Designing a minibinder for a halobacterial adenine phosphoribosyltransferase

Target, adenine phosphoribosyltransferase from Halobacteria: MQRLRQSVHDAPVVERDGYRYLVHPVSNGIPTLDPRLMREVVNGLLRLVDFEDADVIVTPVTMGVHVATALSLTTDVPLVVIRSREYGFDDEVPFEHPDGQYYLNDVTAGDRVVVVDDLVNTGQSIAAVVEALDDVGAELLDVACVLRRVDSRDDLAAVDVKRLLDVAVTDDGVEIVDE

Starting binder: MLRKADLSEEQREEFRRALRKAVRMLGDAQERGDDEKQDRLFRVIRELYRIYRAPETDASFEELVELFERRAEAAAQ

All structures and binding effects here come from computation rather than measurement.

Q: How would you describe the impact of Phe15Val/Gly27Leu/Tyr49Phe on the starting design's binding?

A: Strongly negative, by prediction. Originally, binder Phe15 rests against target Glu52, Gly27 grazes target Arg47, and Tyr49 packs against target Phe51 and Thr75 while hydrogen-bonding to the Phe51 backbone. The variant cannot be placed reliably on the target, and no single substitution can be blamed.

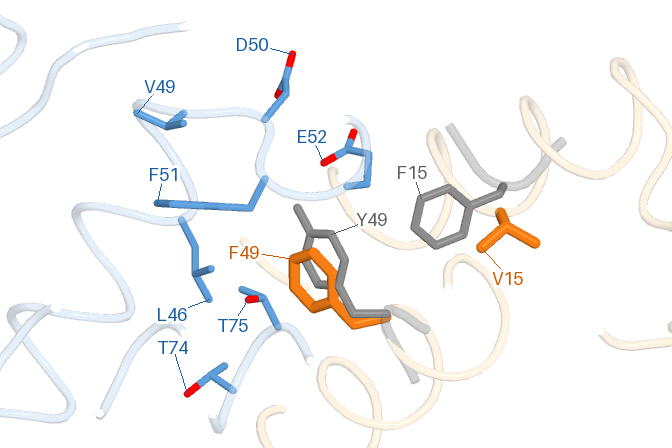
Tyr49Phe and Phe15Val near target Phe51, Glu52 and Thr75, with old side chains gray, new ones orange and target residues blue. Dashes in these pictures mark polar contacts in a single prediction; the text follows the consensus of the predictions, so the two can differ.

Q: Describe the change in predicted affinity from Arg16Tyr/Leu19Lys/Arg53Ile.

A: Predicted affinity falls, and the binding position becomes uncertain. On the binder's first helix, Arg16 forms a salt bridge with target Glu52, which Leu19 only brushes. On the second, Arg53 hydrogen-bonds to the backbone of target Ala54 and Asp76. Losing both arginines plausibly hurts beside this acidic loop.

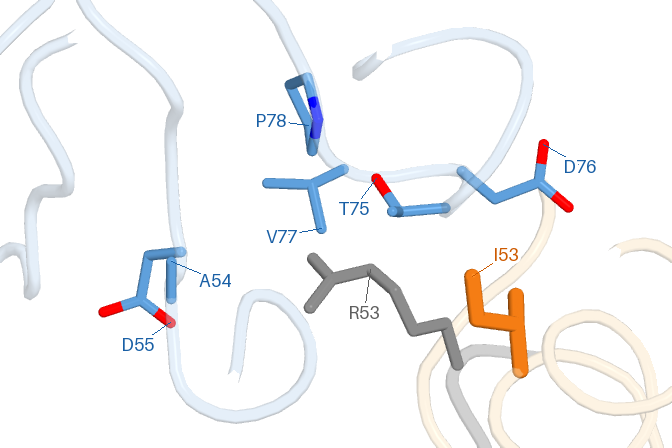
Arg53Ile near target Ala54, Asp76 and Val77.

Q: Is Asp35Leu deleterious to binding?

A: Yes, it is predicted to be. Binder Asp35, on the second helix, pairs with target Arg3. Leucine cannot supply that charge, which may be why no dependable bound structure emerges.

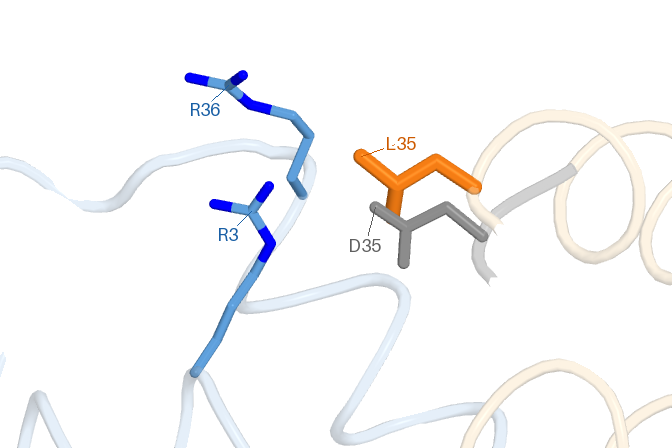
Asp35Leu near target Arg3 and Arg36.

Q: Suppose Phe42Asn/Ile45Asn/Arg53Val were introduced. What would happen to binding?

A: It would probably weaken greatly. Binder Phe42 lies against target Arg39 and Thr74, and Ile45 skims target Leu46. Asparagines strip nonpolar surface from the second helix, while valine cannot make Arg53's hydrogen bonds. Any of these could explain why the variant finds no convincing placement.

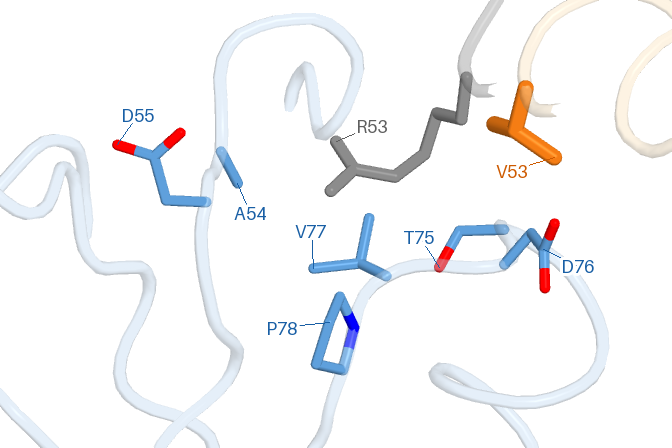
Arg53Val near target Ala54, Asp76 and Val77.

Q: With Gly27Ala in place, what happens to binding?

A: Predicted binding decreases. The new methyl group on the first helix presses on target Arg47, which glycine only grazes. Elsewhere, binder Lys4 loses its bonds to target Ala54 and Asp55, and binder Arg43 nears the like-charged target Arg39. Even a small side chain may shift the binder here.

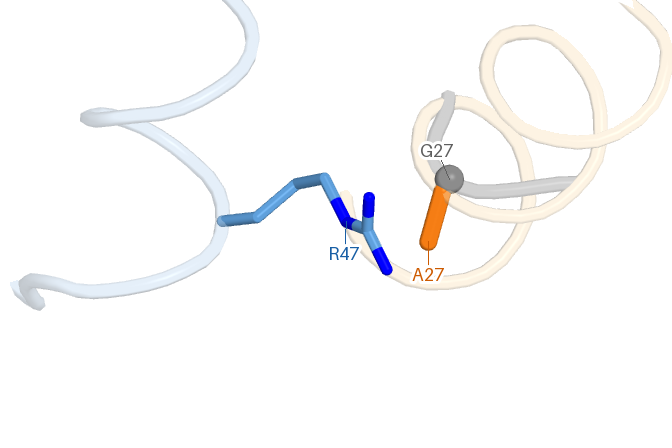
Gly27Ala beside target Arg47.

Q: How would you describe the impact of Asp39Glu on binding?

A: Negative, most likely. Both acids form a salt bridge from the binder's second helix to target Arg39, so the contacts do not explain the decline. The starting sequence remains the best design so far.

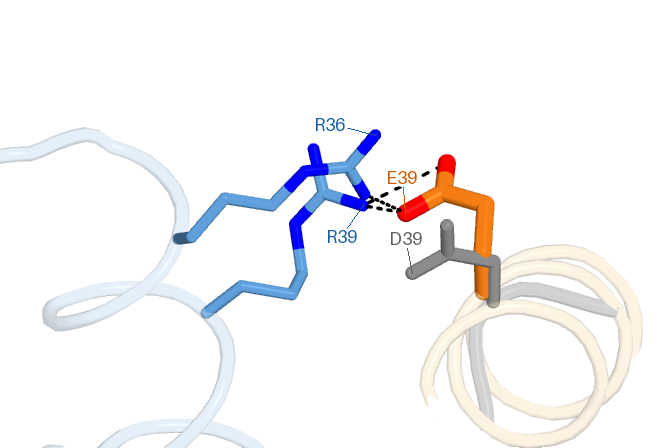
Asp39Glu near target Arg36 and Arg39.

Q: Describe the change in predicted affinity from Phe15Leu/Arg46Val/Tyr49Phe.

A: Predicted affinity rises, and all three substitutions are carried forward. Binder Leu15 lets go of target Glu52, while Val46 keeps the contact with target Thr74. Phe49 gives up tyrosine's hydrogen bond but adds target Leu46 and Glu52 to its packing partners. Binder Arg16 gains a salt bridge to target Asp53, though Lys4 loses its bonds. Better nonpolar packing may help, but the credit cannot be divided.

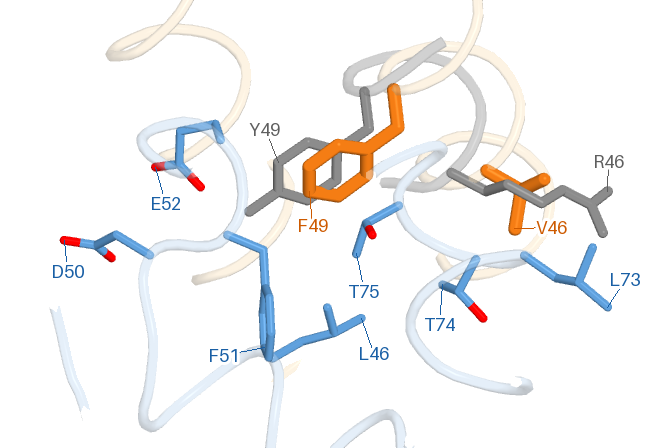
Tyr49Phe and Arg46Val near target Leu46, Phe51, Thr74 and Thr75.

Q: Is Arg16Trp/Asp35Val/Phe49Asn deleterious to binding?

A: Yes, severely so in the prediction, against the new best design so far. Binder Trp16 hydrogen-bonds to target Asp50 but forfeits the salt bridge to Asp53, and Val35 loses target Arg3. Asn49 bonds to the backbone of target Thr74 but retains only Thr75 of the ring's four packing partners. The new hydrogen bonds apparently cannot repay the lost charges and packing.

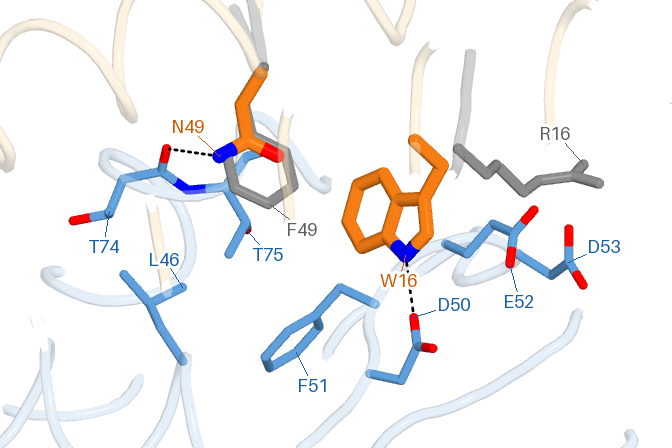
Phe49Asn and Arg16Trp near target Leu46, Asp50, Asp53 and Thr75.

Q: Suppose Glu31Ser were introduced. What would happen to binding?

A: Probably little change at all, and serine is not adopted. The first helix loses its salt bridge to target Arg47, while binder Gln30 settles against target Glu40. That bridge seems dispensable.

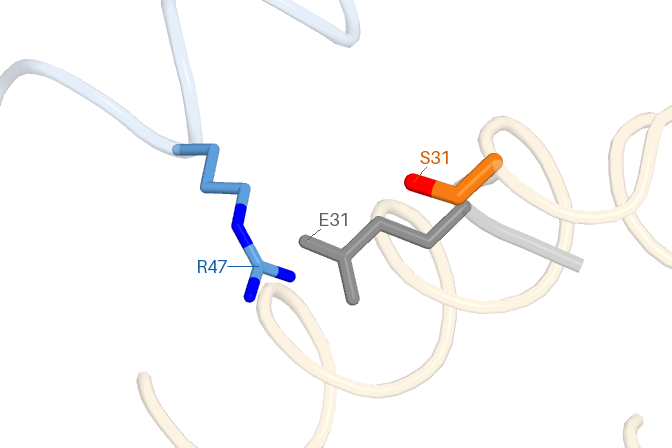
Glu31Ser beside target Arg47.

Q: With Phe49His/Arg50Val/Arg53Glu in place, what happens to binding?

A: Predicted binding decreases sharply, leaving no trustworthy complex. Binder Arg50 has little contact to lose, but histidine makes the packed position 49 more polar, and Glu53 puts an acid where arginine donates hydrogen bonds beside target Asp76. Either change could be costly.

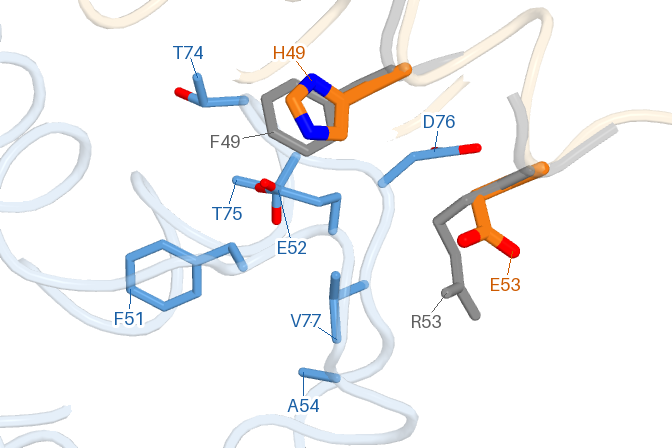
Phe49His and Arg53Glu, overlaid on the earlier design's pose, near target Phe51, Thr75 and Asp76.

Q: How would you describe the impact of Arg50His on binding?

A: Negligible, most likely. Both side chains merely brush target Asp76 from the second helix, suggesting a peripheral position. The binder keeps Arg50.

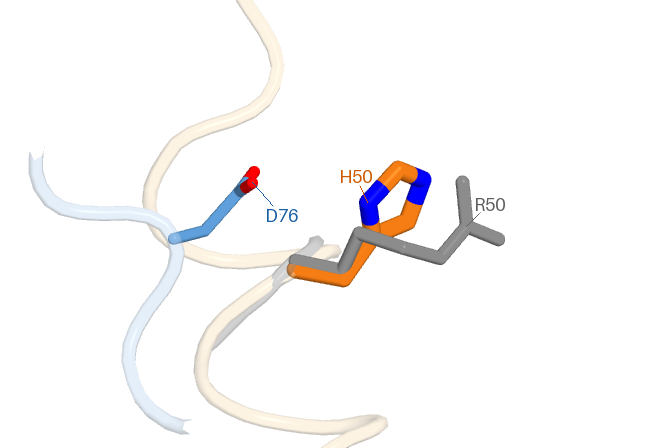
Arg50His beside target Asp76.

Q: Describe the change in predicted affinity from Glu31Phe.

A: Predicted affinity falls. The binder loses its bridge to target Arg47, and the ring finds no lasting partner. Serine loses the same bridge harmlessly, so an exposed, bulky nonpolar group is the likelier problem.

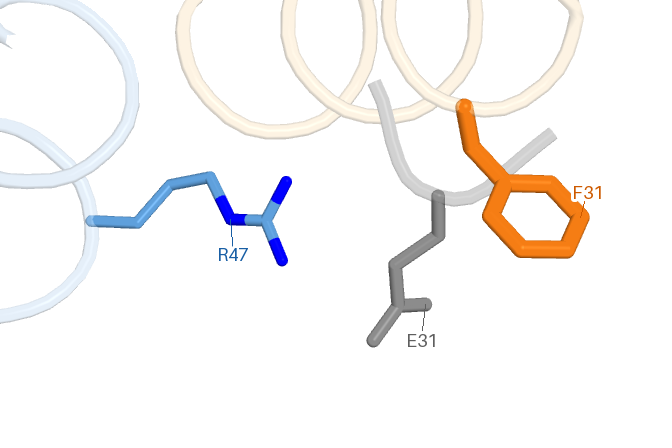
Glu31Phe beside target Arg47.

Q: Is Gln38Glu deleterious to binding?

A: No; it is predicted to be highly advantageous, and it joins the best design so far. Binder Gln38, on the second helix, hardly reaches target Asn43, whereas glutamate forms salt bridges with both target Arg3 and Arg36. Pairing an acid with this basic patch probably drives the gain. The first helix also adjusts: Val23 gains a backbone hydrogen bond to target Asn43, and Glu31 loses its bridge to target Arg47.

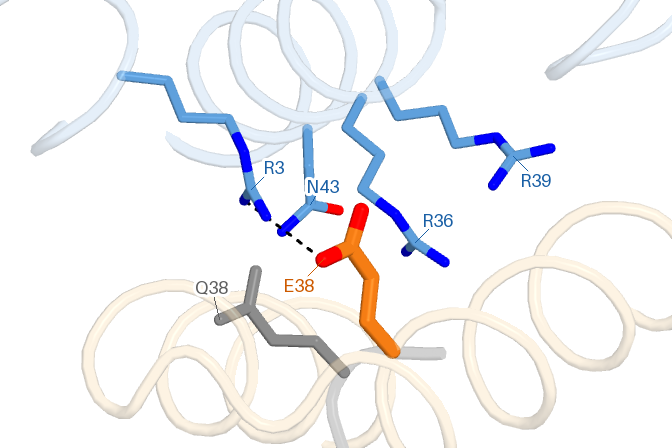
Gln38Glu near target Arg3, Arg36, Arg39 and Asn43.

Q: Suppose Gly27Asn were introduced. What would happen to binding?

A: It would probably weaken. Asparagine bonds to the backbone of target Asn43 and leans on target Arg47, but binder Val23, Gln30 and Glu31 each lose a hydrogen bond. As with alanine, filling this space seems to disturb the fit.

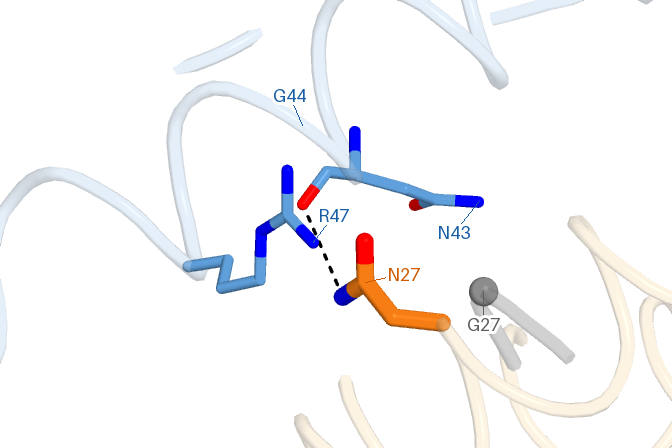
Gly27Asn near target Asn43, Gly44 and Arg47.

Q: With Gln30Arg in place, what happens to binding?

A: Predicted binding decreases greatly. Binder Gln30 hydrogen-bonds to the backbone of target Arg39 and packs against Glu40. Arginine makes only glancing contacts, with no salt bridge to Glu40, and binder Val23 loses its hold on target Asn43 and Arg47. The longer, positive side chain probably fits poorly on this arginine-rich helix.

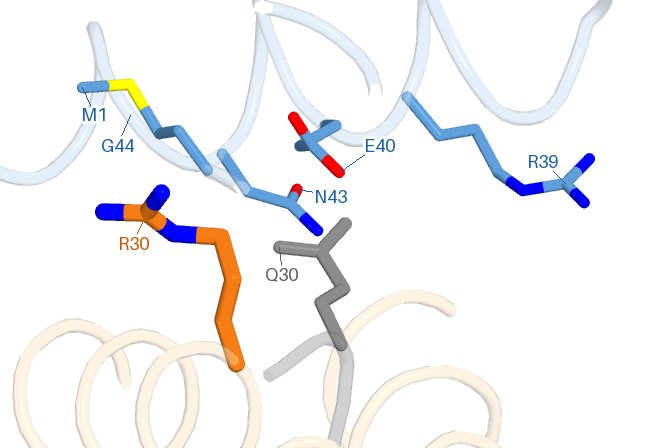
Gln30Arg near target Arg39, Glu40 and Asn43.

Q: How would you describe the impact of Asp35Leu on the current best design's binding?

A: Positive, most likely, and it is kept. Leucine surrenders salt bridges to target Arg3 and Arg36 but still packs against Arg36; binder Asp39 also loses its bridge to target Arg39. The same substitution is predicted to hurt the starting design. Binder Glu38 now pairs with both Arg3 and Arg36, which may free position 35 to be nonpolar.

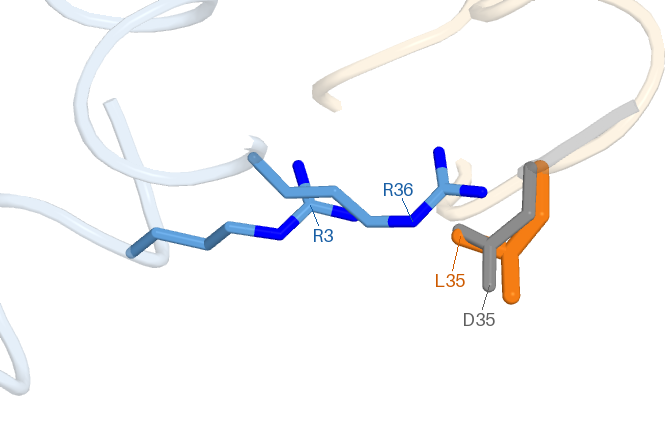
Asp35Leu near target Arg3 and Arg36.

Q: Describe the change in predicted affinity from Ser60Thr.

A: Predicted affinity holds steady, and Ser60 stays. Neither residue in this binder loop maintains contact with the target.

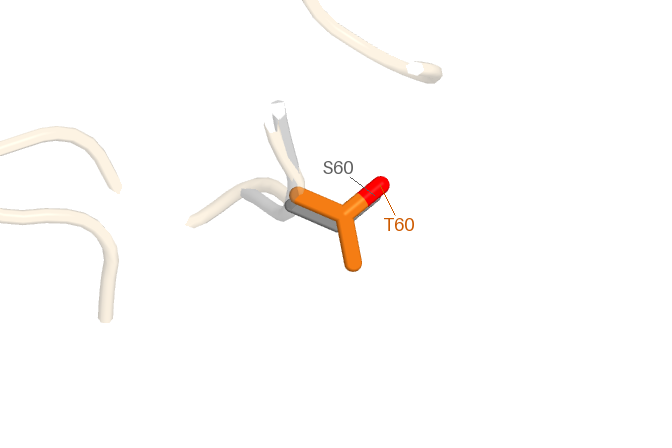
Ser60Thr, with no target residue close enough to draw.

Q: Is Arg50Pro deleterious to binding?

A: Yes, according to the prediction. Proline packs more closely against target Asp76, and binder Arg16 and Asp39 gain salt bridges, so the contacts do not account for the loss. Since histidine is tolerated, proline probably strains the second helix by removing a backbone hydrogen bond donor.

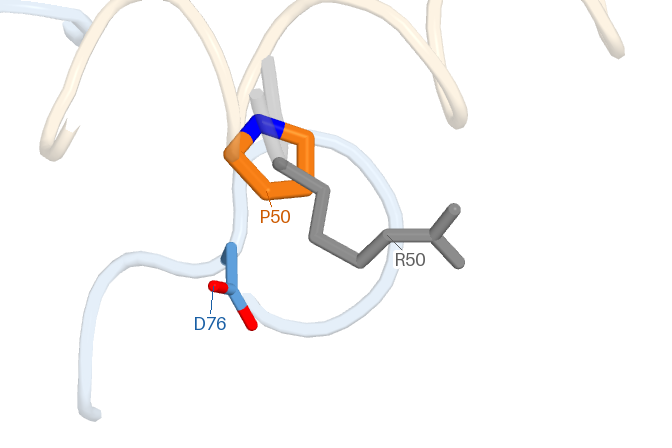
Arg50Pro beside target Asp76.

The best design overall carries Phe15Leu/Asp35Leu/Gln38Glu/Arg46Val/Tyr49Phe. Its modelled interface is confident, and it is predicted to bind far better than the start.

Final binder: MLRKADLSEEQREELRRALRKAVRMLGDAQERGDLEKEDRLFRVIVELFRIYRAPETDASFEELVELFERRAEAAAQ

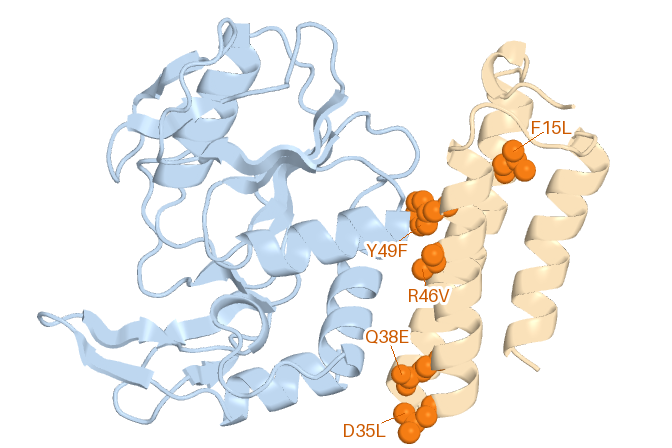
The final complex, with the target pale blue, the binder pale orange and side chains that differ from the start as orange spheres.

The predictions favor a binder that matches two oppositely charged patches and packs between them. Target Arg3 and Arg36 call for an acid, best supplied by binder Glu38, with Asp39 alongside; once Glu38 is present, leucine suits position 35. The target's acidic loop, Asp50 to Asp53, pairs with binder arginines 12, 16 and 20, while binder Arg53 hydrogen-bonds to the backbone of target Glu52, Ala54 and Asp76. In between, nonpolar binder residues Val23, Phe42, Val46 and Phe49 cover target Leu46, Thr74 and Thr75.

The predictions also favor keeping binder Gly27, Gln30 and the shorter acid at 39. Avoid phenylalanine at 31 and proline at 50. Replacing Arg16 or Arg53, or making positions 42 or 49 polar, also looks unfavorable, although those changes appear only in combinations.